Interviewer: A glutamate lies among leucines and an isoleucine on the strands of YwpF, an uncharacterized Bacillus subtilis protein and our target.

The target sequence is: MKTFKLVDLNVERVDKEEQSIEQFPLIDGLIINKEDGENHWLIEALVQKEHLSFFEQLQNSQSEAKVFVTITKKSNRPAQLTAAVKNIVKLEESIQVLLYGQMVTRKQQGTETILESLVKEGYTGTKLIEAFKQKL

The starting minibinder is: QRRYSMRDVARKVRRILARYLERELVNRVVQLLKGVRPASQPDTISLSEVERVLTALKVYGGPDSVRREIIRAIQ

Predicted complex (target, then binder):
């Protein structure tokens, strides 16, 4: 395992009509590379207790979420994961949230960006596939 | 509700978890134990407070039996 300082945490909130990203100020944070050949990572986030309902709802949904983490320095480019809340430990004035998931590669992130822009430009079906291949 | 010496509990938790987890993860569990007890009672911890922290072991790793091993050692 390799352990790194987690300095920023943003979690995508998806509802029926809108996607939004919520930033969670960290009291402390740690991110752990499991080094298991499956690209699994563990996120450990100590946050204020007021955030409990958000993370409990996410845990209860049993759904994965898009998570954006900044590692080591706030100036670093955020990395994306797909992760689920696996555990919440209630402390006196805070909560420890444990998320587990997989790091999304820069190639996968670039691929999604290209597809999103092409859909915005109105490409669909076969034309979308051909336009995507040209941008690879 | 019975309370146990925090020092004794932490020592027992470290000894048992060191067989299953890397040192850094053992340290993280002990930090959670220190954080789950009320600030007014820093020298003791209850079994329910310990059990709350031990729910994190599924995420950190180790065999399912390790929770029971810890609880047995504390009592």
């Amino acid at each position: 395992m390799k352990t790194f300082k987690l300095v920023d945490l943003n979690v995508e909130r998806v509802d029926k009509e809108e996607q939004s990203i919520e930033q969670f100020p960290l009291i402390d944070g740690l991110i752990i590379n499991k080094e298991d050949g499956e690209n699994h990572w563990l996120i450990e986030a100590l946050v204020q207790k007021e955030h409990l309902s958000f993370f409990e709802q996410l845990q209860n949904s049993q759904s994965e979420a898009k998570v954006f983490v900044t590692i080591t320095k706030k100036s670093n480019r955020p990395a994306q994961l797909t992760a689920a809340v696996k555990n919440i430990v209630k402390l006196e004035e805070s909560i420890q949230v444990l998320l587990y998931g997989q790091m999304v590669t820069r190639k996968q992130q670039g691929t999604e960006t290209i597809l999103e822009s092409l859909v915005k430009e109105g490409y669909t079906g076969t034309k979308l596939i051909e336009a995507f291949k040209q941008k690879l | 509700q019975r309370r146990y010496s925090m020092r004794d509990v932490a020592r027992k938790v470290r000894r048992i978890l060191a067989r299953y987890l890397e040192r850094e993860l053992v340290n993280r569990v002990v930090q959670l134990l220190k954080g789950v007890r009320p600030a007014s009672q820093p020298d003791t911890i209850s079994l329910s407070e310990v059990e709350r922290v031990l729910t994190a072991l599924k995420v950190y790793g180790g065999p399912d039996s390790v929770r029971r091993e810890i609880i047995r050692a504390i009592q």

How does the binder meet that glutamate?

Designer: Target Glu44 forms a salt bridge with Arg28 on the binder's second helix and a hydrogen bond with Tyr60 on its third. Binder Val59 and Tyr60 also cover target Leu42 and Leu98. All structures and binding changes here are computed, not measured.

Interviewer: What does Pro38→Tyr do in the binder's loop?

Designer: Predicted binding is far weaker. Pro38 only grazes target Glu92, and the mutant cannot be placed reliably. Proline restricts the backbone, so it may help by shaping the loop.

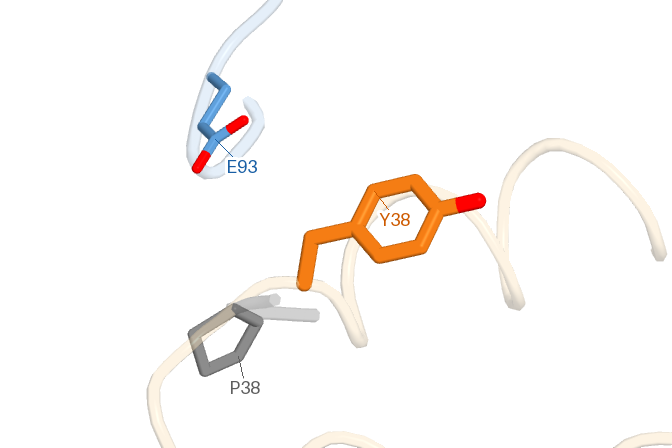
Pro38→Tyr near target Glu93, with the old binder overlaid on the new pose, the old side chain gray, the new one orange and target residues blue. Dashes in these pictures mark polar contacts in a single prediction; the text follows the consensus of the predictions, so the two can differ.

Interviewer: And Gly35→Val, in the second helix?

Designer: It is probably a poorer predicted binder. Gly35 lightly brushes target Leu91 and Glu92, and with valine the binding mode is uncertain. A branched side chain may be too bulky there.

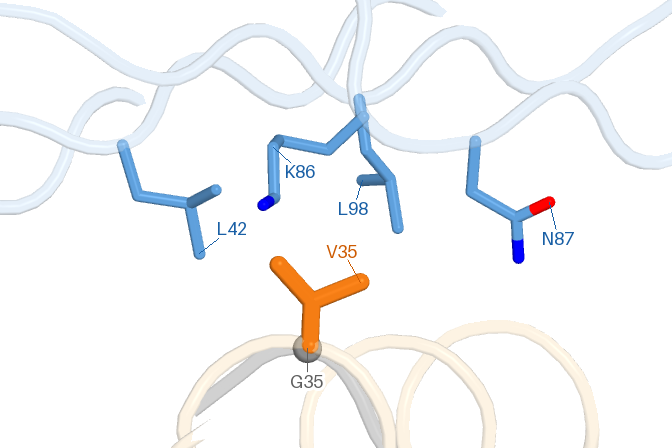
Gly35→Val, with the old binder overlaid on the new pose and target Leu42, Lys86, Asn87 and Leu98 drawn.

Interviewer: What about Glu24→His + Val36→Asp + Tyr60→His?

Designer: The modelled interaction gets much weaker, with no dependable placement. In the parent sequence, Glu24 hydrogen-bonds to target Thr3, Val36 skims target Lys90 and Leu91, and Tyr60 joins the leucine patch to Glu44. Any of these mutations could be responsible.

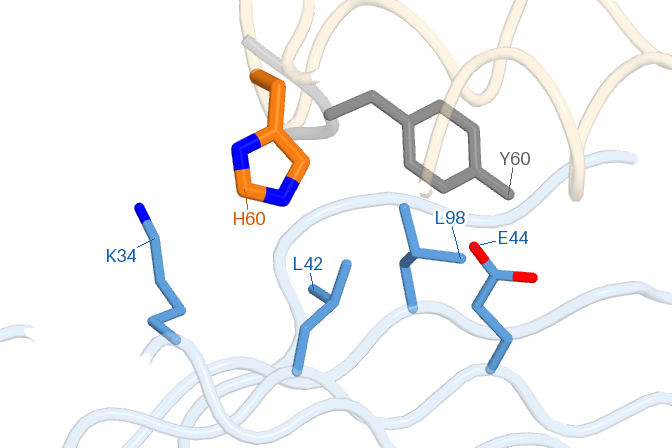
Tyr60→His with target Lys34, Leu42, Glu44 and Leu98.

Interviewer: How does Leu25→Met + Thr55→Gly + Ala56→Ser fare?

Designer: It is predicted to be neutral and is not kept. Met25 retains leucine's contact with target Met1 and also reaches Ile32. In the third helix, Gly55 gives up the hydrogen bond to target Asn87 while Ser56 makes one, which may compensate.

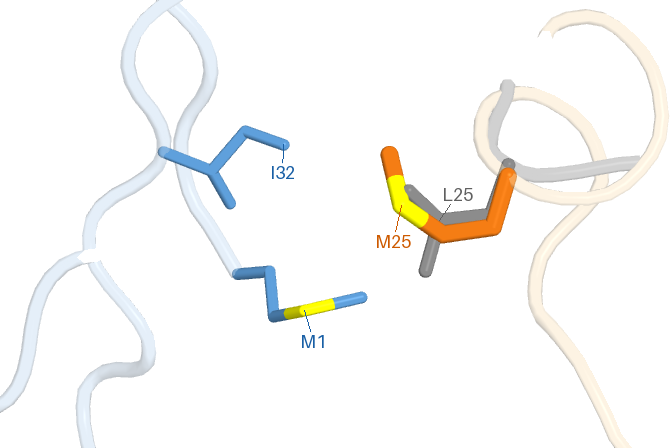
Leu25→Met with target Met1 and Ile32.

Interviewer: What happens with Leu32→Tyr, in the second helix?

Designer: Predicted binding is about the same, so leucine stays. Leu32 rests against target Gln96, whereas tyrosine hydrogen-bonds to Gln96 and Glu44 and meets Leu91. Elsewhere, binder Glu22 gains bonds to target Thr3, but binder Leu25, Thr55 and Val59 lose contacts. The gains and losses may cancel.

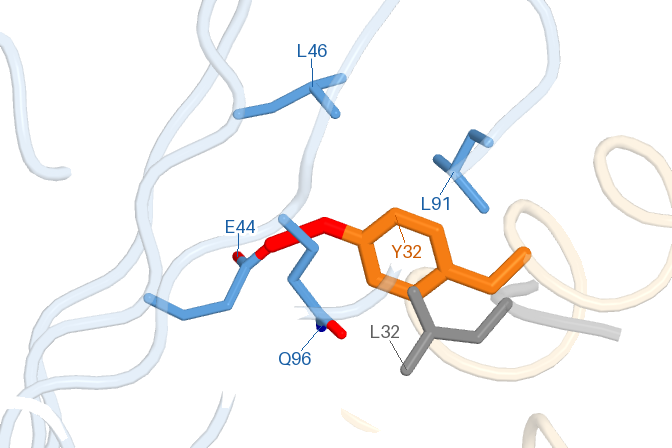
Leu32→Tyr with target Glu44, Leu46, Leu91 and Gln96.

Interviewer: And Glu22→Val, in the loop before that helix?

Designer: The predicted effect is strongly negative. Glu22 has only a glancing contact with target Met1 in the parent sequence, and the mutant has no trustworthy placement, so the contacts do not explain this.

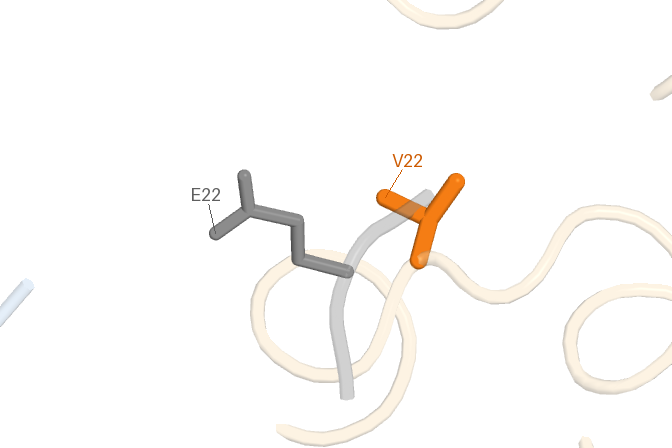
Glu22→Val, with the old binder overlaid on the new pose and no target residue near enough to draw.

Interviewer: What does Arg52→Glu do in the third helix?

Designer: It makes a far poorer predicted binder, with no settled binding mode. Arg52 hydrogen-bonds to the backbone of target Lys90. Glutamate is shorter, oppositely charged and unable to donate such a bond, so an anchor is plausibly lost.

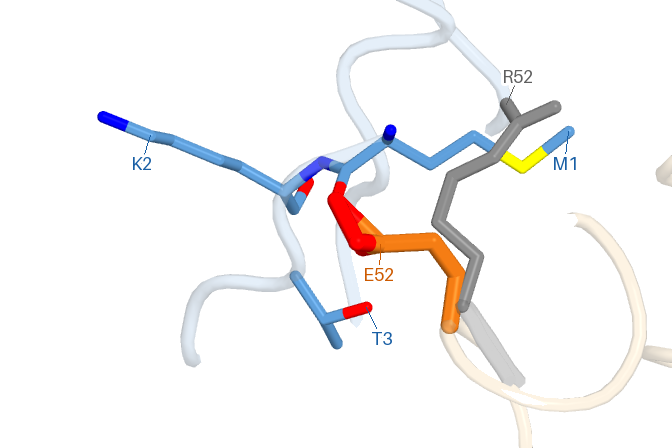
Arg52→Glu, with the old binder overlaid on the new pose and target Met1, Lys2 and Thr3 drawn.

Interviewer: How about Glu24→Leu + Arg28→Thr + Ala56→Tyr?

Designer: The predicted effect is probably negative, and the placement is unclear. Leucine cannot keep Glu24's hydrogen bond to target Thr3, threonine cannot keep Arg28's salt bridge to target Glu44, and tyrosine might crowd target Asn87, Val89 and Leu98. Their effects cannot be separated.

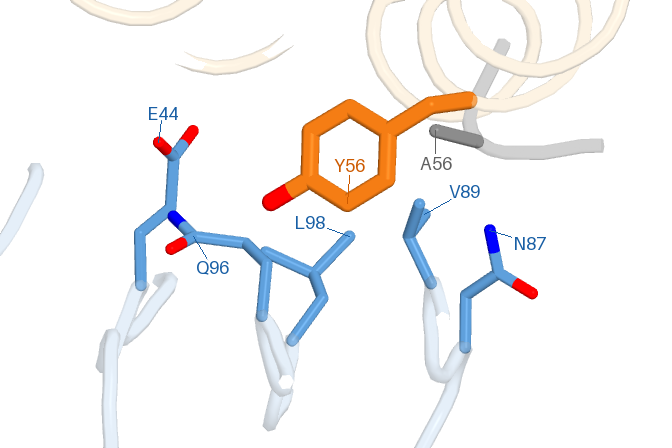
Ala56→Tyr with target Glu44, Asn87, Val89, Gln96 and Leu98.

Interviewer: And Val59→Asp, in the third helix?

Designer: The modelled interaction gets stronger, and this mutant becomes the parent sequence. Like valine, aspartate lies against target Leu42, Lys86 and Leu98, but it adds a salt bridge to Lys86, and its backbone hydrogen-bonds to target Lys34. This position borders both hydrophobic and positive side chains, which may explain why an acid fits. Binder Gly35 also gains a backbone hydrogen bond with target Glu92.

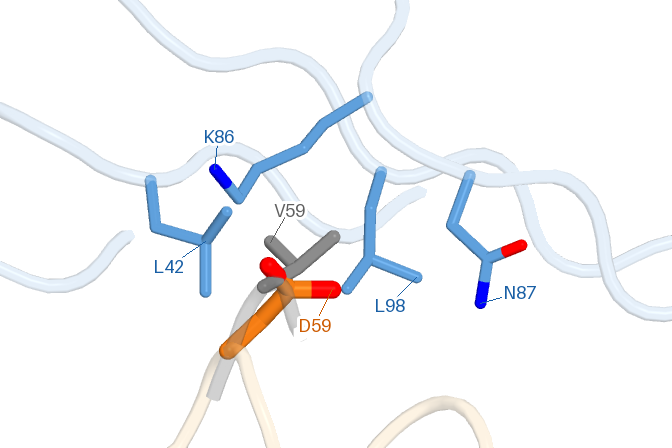
Val59→Asp with target Leu42, Lys86, Asn87 and Leu98.

Interviewer: What comes of Val36→Trp + Arg37→Ser, where the second helix ends?

Designer: The pair is predicted to be strongly deleterious. Val36 now sits against target Leu91, while Arg37 hardly reaches target Glu92, and the mutant finds no convincing fit. Tryptophan may be too large, though losing the arginine could matter too.

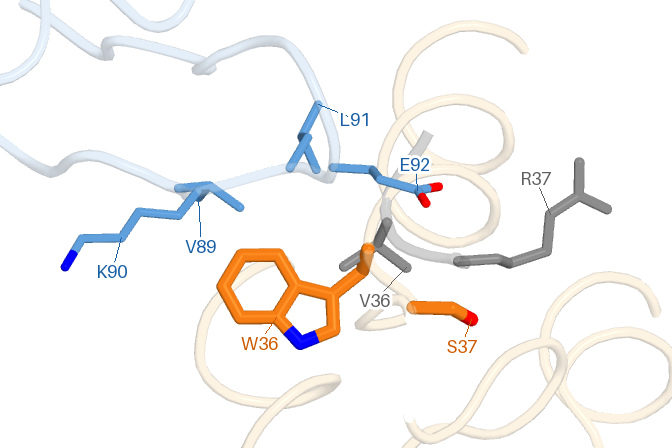
Val36→Trp + Arg37→Ser with target Val89, Lys90, Leu91 and Glu92.

Interviewer: What about Gly35→Ala?

Designer: It is a better predicted binder and is carried forward. Alanine keeps the backbone hydrogen bond with target Glu92 and sets its methyl group against Leu91. It also favors a helix more than glycine or valine does. Given valine's probable cost earlier, I infer room for only a small side chain.

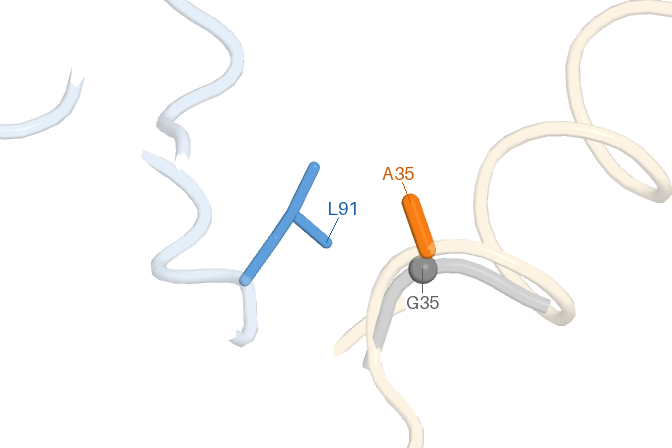
Gly35→Ala with target Leu91.

Interviewer: And Glu22→Asp + Thr55→Ala + Tyr60→Phe?

Designer: Predicted binding is much weaker, and the complex is poorly defined. In the parent sequence, these residues hydrogen-bond to target Thr3, Asn87 and Gln96, respectively. Shortening the acid and removing both hydroxyls could disrupt those bonds, but no single mutation can be blamed.

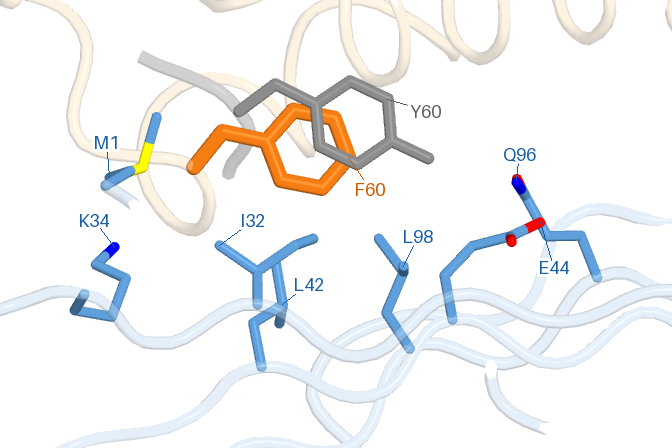
Tyr60→Phe with target Met1, Ile32, Lys34, Leu42, Glu44, Gln96 and Leu98.

Interviewer: How does Ser5→Asp + Thr55→Ser + Ala56→Val turn out?

Designer: The predicted effect is positive, and all three join the parent sequence. Binder position 5, in a loop, has no lasting target contact either way. Ser55 preserves the bond to target Asn87, and Val56, like alanine, only brushes Asn87 and Leu98. Binder Tyr60 trades contact with target Ile32 for Glu44, and binder Asp59 loses its salt bridge. These contacts do not clearly explain the gain.

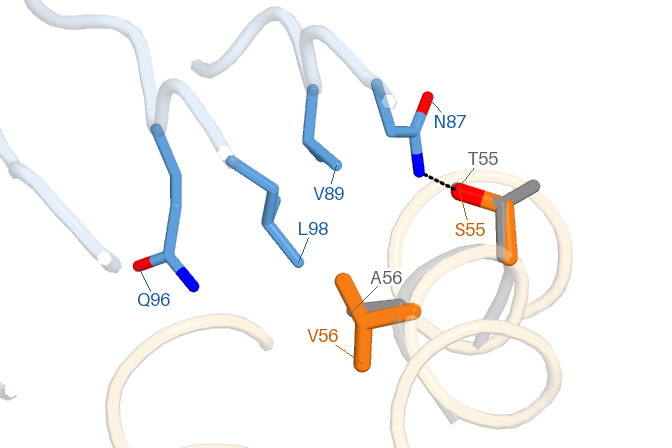
Thr55→Ser + Ala56→Val with target Asn87, Val89, Gln96 and Leu98.

Interviewer: What does Val36→Ala do?

Designer: The modelled interaction is essentially unchanged, and valine stays. Alanine loosens the contact with target Leu91, and binder Asp59 loses its backbone bond to target Lys34. Valine's full bulk seems dispensable here.

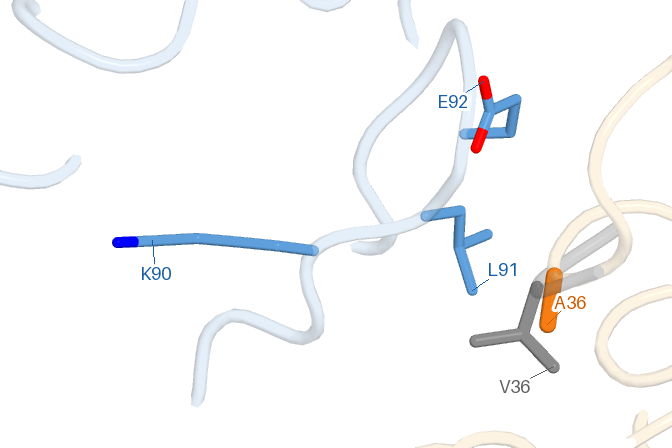
Val36→Ala with target Lys90, Leu91 and Glu92.

Interviewer: And Gln31→Lys + Asp59→Val?

Designer: The pair is predicted to be beneficial, and both are kept. On the second helix, Lys31 replaces glutamine's hydrogen bond to target Asp28 with a salt bridge. Val59 gives up bonds to target Lys34 and Asn87 but regains Leu42, while binder Lys58 now bonds to Asn87. Aspartate's earlier advantage may have faded with its salt bridge, or Lys31 may outweigh a cost of reverting. Neither mutation is isolated here.

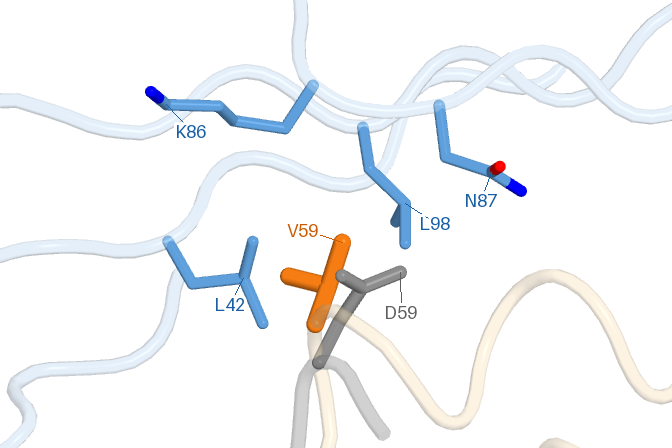
Asp59→Val with target Leu42, Lys86, Asn87 and Leu98.

Interviewer: What about Glu22→Asp + Val53→Arg + Ser55→Ala?

Designer: This mutant is a far poorer predicted binder, without a reliable position on the target. In the parent sequence, Glu22 leans on target Met1, Val53 grazes target Val89, and Ser55 hydrogen-bonds to target Asn87. Asp22 and Ala55 also appear together in an earlier large loss, so both are suspect, though the bulky, charged Arg53 could contribute.

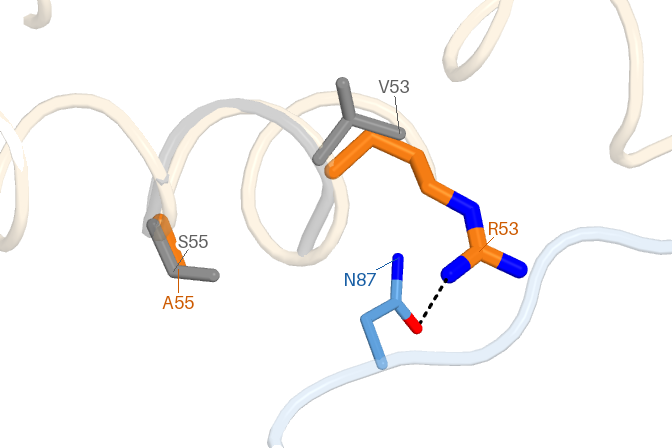
Val53→Arg + Ser55→Ala, with the old binder overlaid on the new pose and target Asn87 drawn.

Interviewer: Which design comes out best overall?

Designer: The one carrying Ser5→Asp + Gln31→Lys + Gly35→Ala + Thr55→Ser + Ala56→Val, with position 59 back at valine. Its predicted binding is far stronger than the starting design's, and its interface is modelled with confidence.

Its sequence is: QRRYDMRDVARKVRRILARYLERELVNRVVKLLKAVRPASQPDTISLSEVERVLSVLKVYGGPDSVRREIIRAIQ

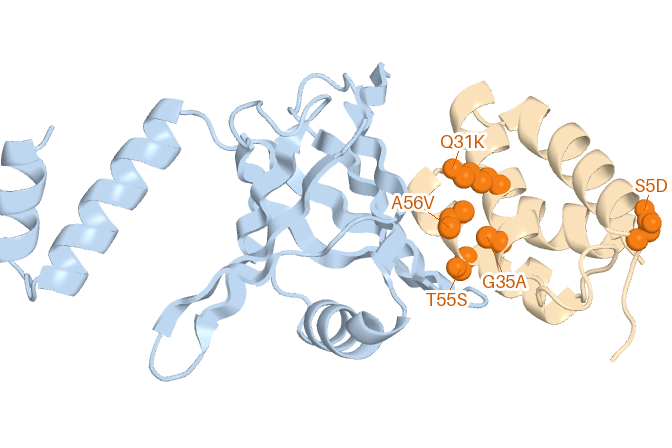
The whole final complex, with the target pale blue, the binder pale orange and side chains that differ from the start as orange spheres.

Interviewer: So what does this target want from a binder?

Designer: The predictions favor two helices that cover the hydrophobic side chains of its strands while pairing with the polar ones. On the binder's third helix, Val56, Val59 and Tyr60 cover the target's Leu42 and Leu98 patch, and the tyrosine also bonds to Glu44. Position 59 can take aspartate too, beside target Lys86. Binder Arg52 bonds to the backbone of target Lys90, and a small hydroxyl-bearing residue at 55, or perhaps 56, serves target Asn87 alongside binder Lys58.

On the second helix, they favor positive side chains at 28 and 31, facing target Asp28 and Glu44. Binder Leu32, Ala35 and Val36 surround target Leu91, with tyrosine tolerated at 32 and alanine at 36. Binder Glu22, Glu24 and Leu25 gather around target Met1.

Single mutations argue against tyrosine at 38, valine at 22, glutamate at 52 and probably valine at 35, so even residues with little target contact deserve care. Less directly, combined mutants argue against tryptophan or aspartate at 36, replacing Tyr60, and leaving target Asn87 without a hydroxyl partner.